The binder covers a mixed surface on the small subunit of bacterial acetolactate synthase: the exposed edge of a β-strand, the helix beside it, and part of another strand near the end of the chain.

Target sequence: MKKIYSILVENQSGVLAKVAGLFWRRCFNIDSLTVGETEDHSVSNMVIVSSGEKKTLEQVEKQLNKKLDIIKVRTFTETQGITRELLLVKLRYNRENRKDIMENCQILGAKILELSKNQMVIEMCDTPERIQMFLDTLKTVSILECARTGTLAMLKLSEGNA

Starting binder: GRSRIAESIQVLPYPDDRVIILADLRFRRKGEDGKTRWSNLRISVSVKTEHAEAALEAIREAARAAS

Predicted complex (target, then binder):
């Protein structure tokens, strides 16, 4: 089961290592860690996606709430939140697969940013699941470069703001 | 060396004098059941360009704590 931690932290360089260390010390599998400043330049939002056991995750949440450098912790599932990642992928195509790649971009909502005689750069901004679905269509395609961000997430309006 | 560890760190330009740092780490880790498995971690950090070096060091520190 995947859990999403949305953590507000003070903008201090050591805080990233402290929070990540807590997850690693509890033997958590961290799948994604995304950090950026909020509208308040002294505060950052850190989003961690973890696939640890439910009981262990509850212990981590309690300990995160005790940390002095942490302002607030919200924990939710993928269905309770809105999630997004950004993908950039550069691939080599041929006459046999060009049409299929372009059709899959259209179907899944990916944008072709650049196109040359035998190469293509594609951008996709969507949920982790849909990005993975797109990547799965490329399993037989020659991937030259792939850049995929960690997951950004926030609670849905229906789940409240507290 | 770091045999059997795959690591990719990219620094990309981002609007408003910022950079985005993308790290894809793959390493072996001992699970709760005692078995060693491959684990993947994707890290994404958006910071002002002047803070990029500190963010890179924090990512490297997190990677060391993971292994």
């Amino acid at each position: 089961m995947k859990k999403i931690y949305s953590i507000l932290v003070e903008n201090q360089s050591g805080v990233l290592a402290k929070v990540a260390g807590l997850f690693w010390r509890r033997c958590f599998n961290i799948d994604s860690l995304t950090v950026g400043e909020t509208e308040d330049h002294s505060v950052s939002n850190m989003v961690i996606v973890s696939s640890g056991e439910k009981k262990t995750l509850e212990q981590v949440e309690k300990q995160l709430n005790k940390k002095l450098d942490i302002i607030k912790v919200r924990t939710f599932t993928e269905t309770q939140g809105i999630t997004r990642e950004l993908l950039l992928v550069k691939l080599r195509y041929n006459r046999e697969n060009r049409k299929d790649i372009m059709e899959n971009c259209q179907i899944l909502g990916a944008k072709i940013l650049e196109l040359s005689k035998n190469q293509m750069v594609i951008e996709m901004c969507d949920t982790p699941e849909r990005i993975q679905m797109f990547l799965d269509t490329l399993k037989t395609v020659s991937i030259l470069e792939c850049a995929r961000t960690g997951t950004l997430a926030m609670l849905k309006l229906s789940e409240g703001n507290a | 060396g770091r045999s059997r560890i795959a690591e990719s760190i990219q620094v990309l330009p981002y609007p408003d004098d910022r950079v985005i740092i993308l790290a894809d780490l793959r390493f072996r880790r001992k699970g709760e059941d005692g078995k060693t498995r491959w684990s993947n971690l994707r890290i994404s950090v958006s910071v002002k360009t002047e803070h990029a070096e500190a963010a890179l060091e924090a990512i490297r520190e997190a990677a060391r704590a993971a292994s």

The binder's third strand pairs with the target's edge from Asp31 to Val35, while its helix lies against target Leu16, Ala17 and Trp24. All structures and outcomes here come from computer models, with nothing measured. Every mutation is made in the binder, on the best design so far.

## Candidate 1: Ile20Leu and Ser39His

Problem: Binder Ile20 has no lasting target contact, and Ser39 only grazes target Asn29. What do leucine and histidine do here?

Solution: The pair is predicted to be advantageous and is kept. His39 hydrogen-bonds to target Asn29, plausibly thanks to its longer reach, and Leu20 brushes target Thr149. Binder Gln10 also gains a hydrogen bond to the backbone of target Cys146.

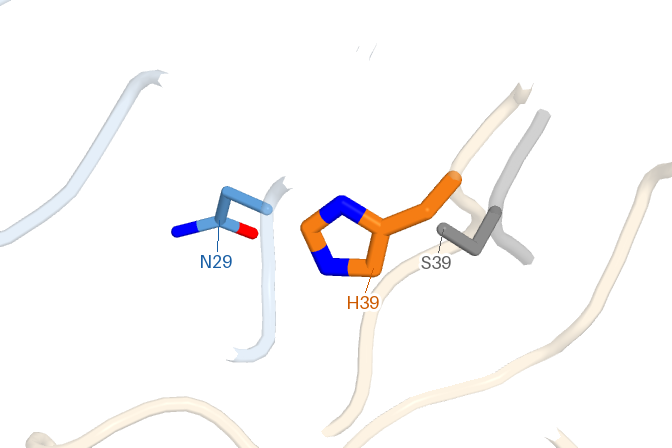
Ser39His beside target Asn29, with the old side chain gray, the new one orange and target residues blue. Only one of the repeated predictions is pictured each time, with dashes for its possible hydrogen bonds; a bond that most other predictions lack is treated as absent in the text.

## Candidate 2: Leu22Tyr and Ile59Leu

Problem: Binder Leu22 rests on target Ala147 and Thr149, while Ile59 skims target Leu16. How do these replacements fare?

Solution: They are far inferior by the score, with no reliable binding arrangement. Tyrosine may be too large for the leucine's spot, though either mutation could be responsible.

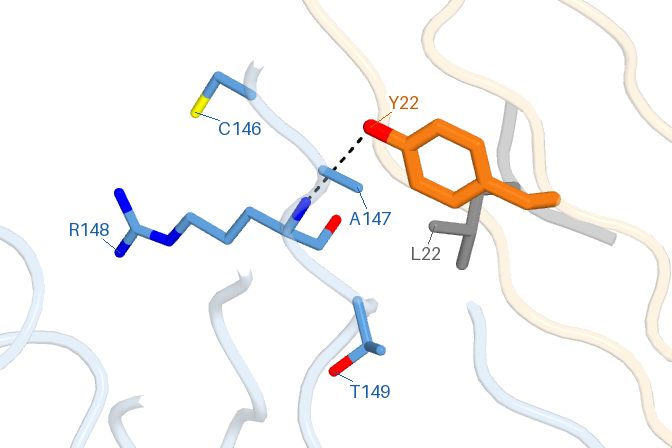
Leu22Tyr with target Cys146 through Thr149.

## Candidate 3: Ser44Thr and Ala66Val

Problem: Binder Ser44 pairs with the backbone of target Leu33 and Val35 and touches Thr34 and Thr149. Binder Ala66 meets target Trp24. What does slightly more bulk do?

Solution: It is predicted to be tolerated, without gain, and is not kept. The contacts persist, Thr44 adds a hydrogen bond to target Gly150's backbone, and Val66's backbone bonds to target Trp24. Threonine probably fits because it resembles serine and suits strands.

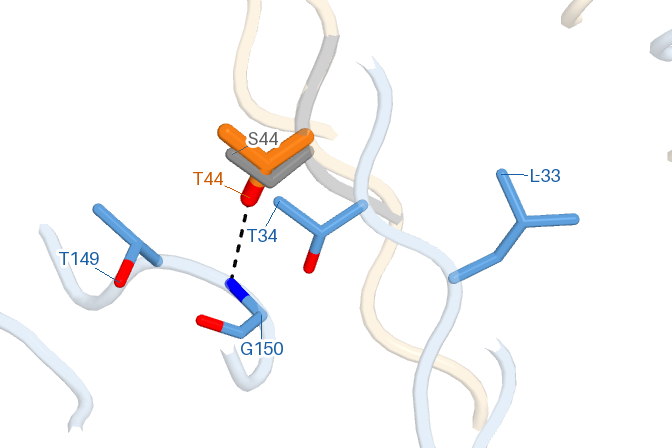
Ser44Thr with target Leu33, Thr34, Thr149 and Gly150.

## Candidate 4: His39Leu and Arg42Tyr

Problem: Binder His39 bonds to target Asn29. Binder Arg42 pairs with target Asp31 and Leu33, forms a salt bridge with Glu85, and contacts Arg148 and Thr149. What happens with less polar side chains?

Solution: The change is predicted to be very damaging, and no dependable complex emerges. Leucine cannot make histidine's hydrogen bond and tyrosine lacks arginine's charge, so either loss could matter.

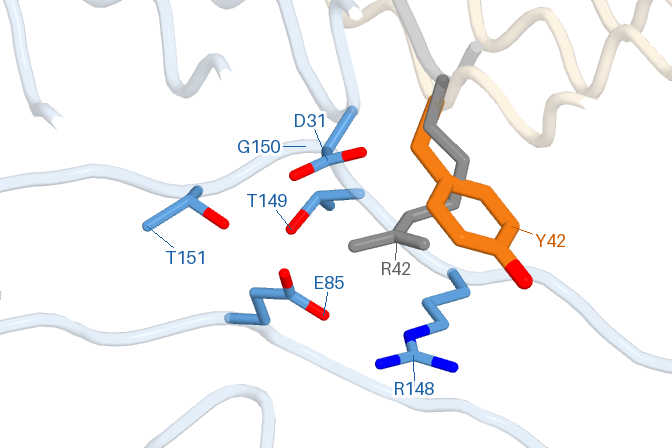
Arg42Tyr with target Asp31, Glu85 and Arg148 through Thr151.

## Candidate 5: Val45Pro and Ala58Leu

Problem: Binder Val45 sits against target Val35, and Ala58 against target Leu16. How do proline and leucine compare?

Solution: They are far inferior by the score, and the binder's placement becomes uncertain. Proline lacks a backbone NH and may distort the pairing strand, while leucine may crowd the target helix.

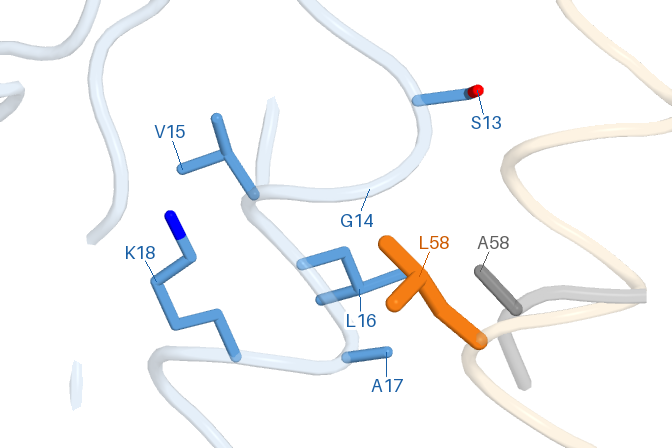
Ala58Leu, laid onto the earlier design's pose, with target Ser13 through Lys18.

## Candidate 6: Ser44Tyr and Ala62Trp

Problem: Binder Ser44 lies against target Thr34 and Thr149, and Ala62 only just reaches target Ala20 and Trp24. What do aromatic rings do here?

Solution: They are predicted to be severely damaging, leaving no convincing docked structure. One or both rings probably exceed the available space.

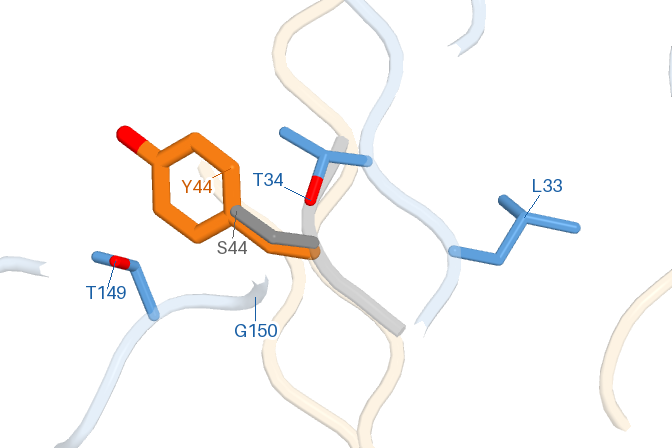
Ser44Tyr with target Leu33, Thr34, Thr149 and Gly150.

## Candidate 7: Ala62Ile and Ala65Gln

Problem: Binder Ala62 grazes the target helix, and Ala65 makes no consistent contact. What follows from lengthening both?

Solution: The result is superior by the score and carries forward. Ile62 nestles against target Leu16, Ala17 and Ala20. Gln65 touches target Ala17 and hydrogen-bonds to the backbone there and at Gly21. Together they seem to fill a gap, where the target's small residues leave its backbone accessible.

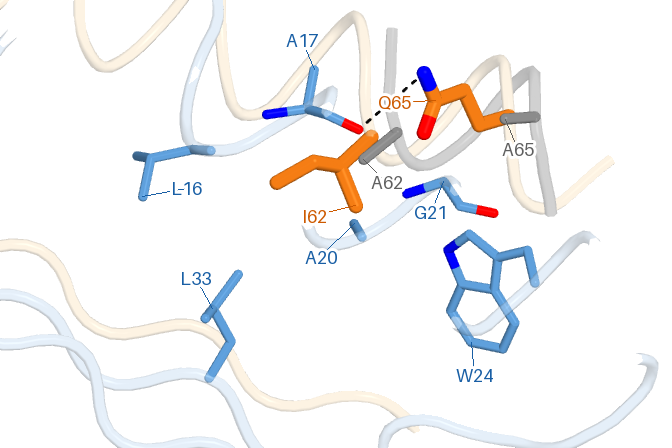
Ala62Ile and Ala65Gln with target Leu16, Ala17, Ala20, Gly21, Trp24 and Leu33.

## Candidate 8: Glu32Arg and Ser46Tyr

Problem: Binder Glu32 lies near the like-charged target Glu53, and Ser46 pairs with target Val35's backbone. What do a charge reversal and a ring bring?

Solution: The combination is predicted to be damaging and is dropped. Arg32 forms a salt bridge with target Glu53 and Tyr46 retains the pairing, so the contacts do not explain the decline.

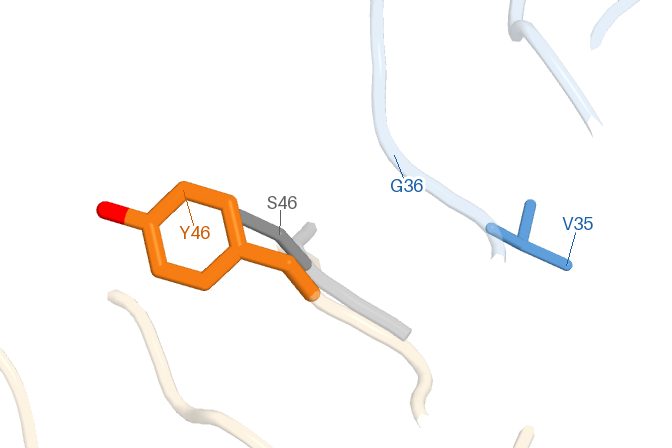
Ser46Tyr with target Val35 and Gly36.

## Candidate 9: Arg18Asn and Leu41Asp

Problem: Binder Arg18 forms a salt bridge with target Glu37, while Leu41 lies on target Trp24, Ile30 and Ser32. How do short polar residues perform?

Solution: They are far inferior by the score, with no trustworthy binding mode. Aspartate puts charge on a largely nonpolar patch, a likely cost, though Asn18 also forfeits the salt bridge.

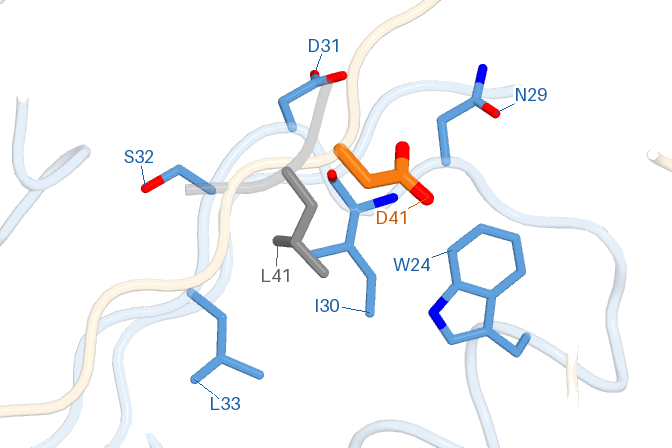
Leu41Asp with target Trp24 and Asn29 through Leu33.

## Candidate 10: Glu32Arg and Lys48Pro

Problem: Binder Glu32 still neighbors target Glu53, and Lys48 leans on target His41. How does the charge reversal fare alongside proline?

Solution: The pair is predicted to be tolerated, but brings no gain and is set aside. Arg32 finds no steady partner, Pro48 merely brushes target Glu37, and binder Ile62 loses touch with target Ala17. The mutated positions may be too peripheral to matter much here.

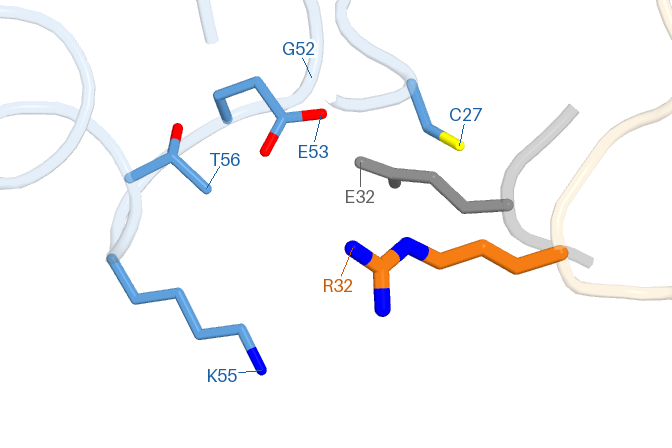
Glu32Arg with target Cys27, Gly52, Glu53, Lys55 and Thr56.

## Candidate 11: Gly31Gln, Glu32Arg and Ala66Gly

Problem: Binder Gly31 has no regular contact, Glu32 faces target Glu53, and Ala66 touches target Trp24. What if all three change?

Solution: This is predicted to be advantageous and becomes the best design so far. Gln31 hydrogen-bonds to target Asn29, as does binder Arg29. Arg32 bonds to target Arg26's backbone and rests on Cys27, while Gly66 hardly reaches target Trp24. Binder His39 trades target Asn29's hydrogen bond for one to Ile30's backbone and meets Trp24. The richer polar network may explain the gain, but no mutation can claim it alone.

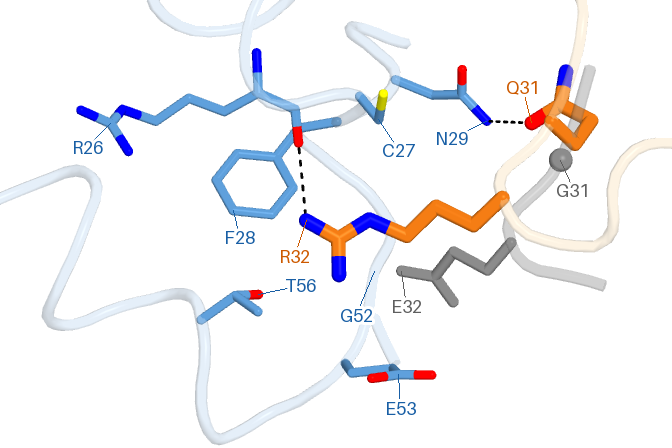
Gly31Gln and Glu32Arg with target Arg26 through Asn29, Gly52, Glu53 and Thr56.

## Candidate 12: Arg18Tyr and Ser46Tyr

Problem: Binder Arg18 bridges to target Glu37, and Ser46 pairs with target Val35. What happens with tyrosine at both?

Solution: The candidate is about level by the score and is not adopted. Tyr18 lies against target Glu37 and hydrogen-bonds to it, perhaps offsetting the lost salt bridge. Tyr46 keeps the backbone pairing.

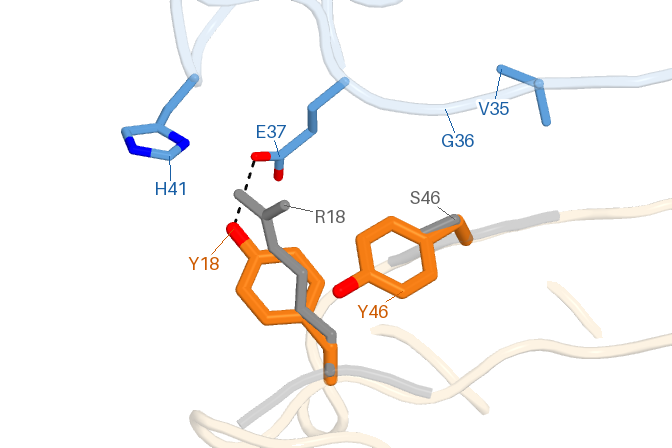
Arg18Tyr and Ser46Tyr with target Val35, Gly36, Glu37 and His41.

## Candidate 13: Phe27Met and Leu41Phe

Problem: Binder Phe27 and Leu41 both touch target Trp24, and Leu41 also covers target Ile30 through Ser32. What does relocating the ring do?

Solution: It is predicted to be very damaging. Both new residues still reach target Trp24, but Phe41 misses Ser32. Binder Gln31, Arg32 and Ile62 also lose contacts, suggesting that the altered shapes disturb the surrounding fit.

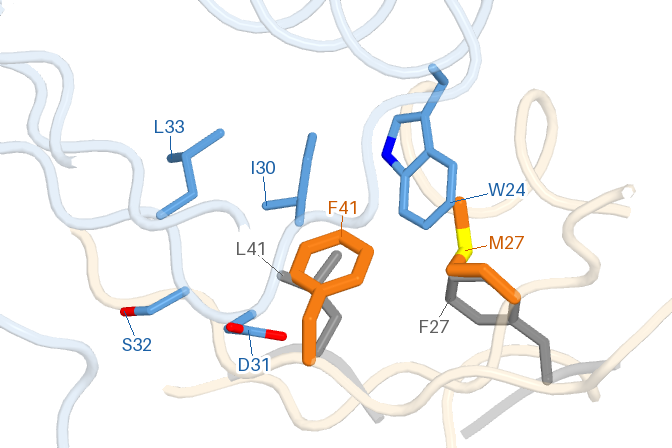
Phe27Met and Leu41Phe with target Trp24 and Ile30 through Leu33.

## Candidate 14: Arg18Tyr and Ile43Val

Problem: Binder Arg18 bridges to target Glu37, and Ile43 rests on target Leu33. How does tyrosine fare with a trimmed strand residue?

Solution: The pair is superior by the score and is kept. Tyr18 hydrogen-bonds to both target Glu37 and His41, and Val43 still meets target Leu33. Binder Arg42 and Ser44 gain packing, although Leu41 loses some and Arg42 gives up a hydrogen bond. Valine may let the strand settle differently, but since Arg18Tyr brought no gain in candidate 12, the credit stays with the pair.

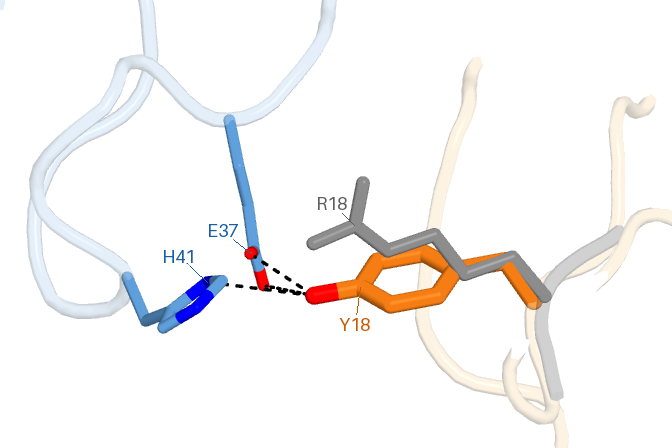
Arg18Tyr with target Glu37 and His41.

## Candidate 15: Ser44Ala and Ile62Met

Problem: Binder Ser44 now bonds to target Gly150's backbone, while Ile62 covers target Leu16, Ala17 and Ala20. What do alanine and methionine offer?

Solution: They are predicted to be strongly damaging. Ala44 preserves strand pairing but has no hydroxyl for target Gly150. Met62 shifts to target Ala20 and Leu33, leaving Leu16 and Ala17. Either loss could loosen the fit.

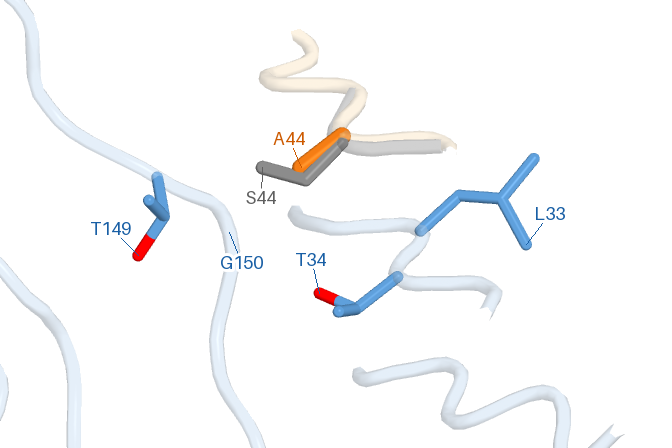
Ser44Ala with target Leu33, Thr34, Thr149 and Gly150.

## Candidate 16: Phe27Val, Arg29Leu and Gln65Met

Problem: Binder Phe27, Arg29 and Gln65 surround target Trp24. Arg29 also bonds to its backbone and to target Asn29, and Gln65 to the target helix backbone. How does an entirely nonpolar set compare?

Solution: It is far inferior by the score. Val27 falls out of contact, while Leu29 and Met65 still touch target Trp24 but cannot make the old side-chain hydrogen bonds. Nonpolar packing seems a poor substitute.

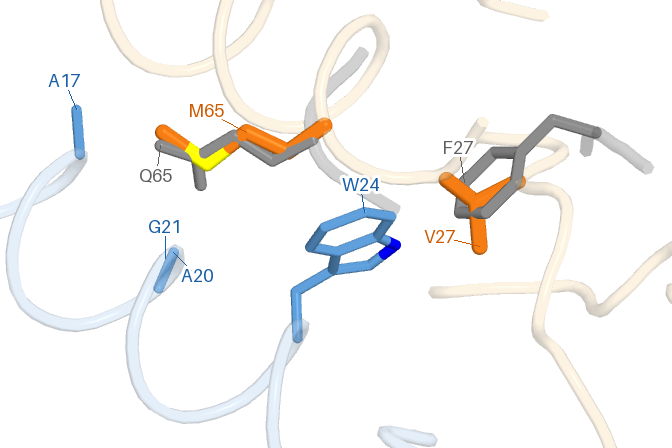
Phe27Val and Gln65Met with target Ala17, Ala20, Gly21 and Trp24.

## Candidate 17: Arg29Met, Ser44Met and Gln65Tyr

Problem: Binder Arg29 hydrogen-bonds to target Trp24 and Asn29, Ser44 to target Gly150, and Gln65 to target Ala17 and Gly21. What do these replacements do?

Solution: They are predicted to be highly damaging. Met29 and Tyr65 touch target Trp24, and Met44 reaches target Leu152. Strand pairing survives, but the side-chain hydrogen bonds vanish, a likely reason for the drop.

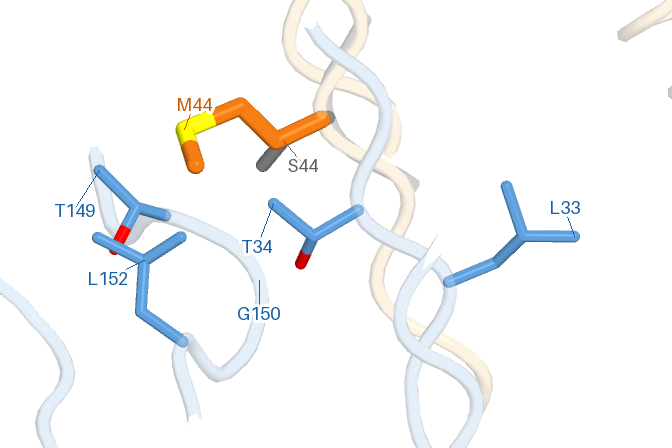
Ser44Met with target Leu33, Thr34, Thr149, Gly150 and Leu152.

## What this target wants

Candidate 14 is the best overall, far superior to the start by the score, with a confidently modelled interface. It carries Arg18Tyr, Ile20Leu, Gly31Gln, Glu32Arg, Ser39His, Ile43Val, Ala62Ile, Ala65Gln and Ala66Gly.

Final binder: GRSRIAESIQVLPYPDDYVLILADLRFRRKQRDGKTRWHNLRVSVSVKTEHAEAALEAIREIARQGS

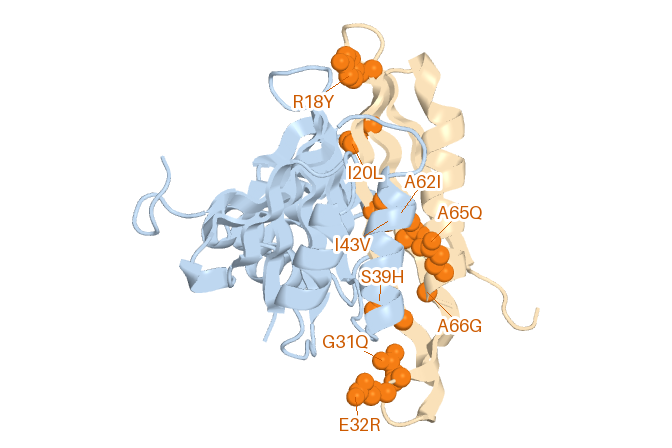
The final complex, with the target pale blue, the binder pale orange and side chains that differ from the start as orange spheres.

Because mutations came in groups, the lessons for single positions are inferences. The predictions favor a regular strand, with binder Arg42, Ser44 and Ser46 pairing along the target's edge and a small hydroxyl side chain at 44. They favor modest nonpolar residues at binder positions 22, 41, 43 and 45, Phe27 against target Trp24, and isoleucine at 62 against the target helix.

Around that core, they favor hydrogen-bonding side chains: binder Arg29, Gln31 and His39 near target Asn29, Gln65 at the helix backbone, and Tyr18 at target Glu37 and His41. They argue against proline at binder position 45, charge at 41, aromatic rings at 22, 41, 42, 44 or 62, and trading those polar contacts for nonpolar bulk.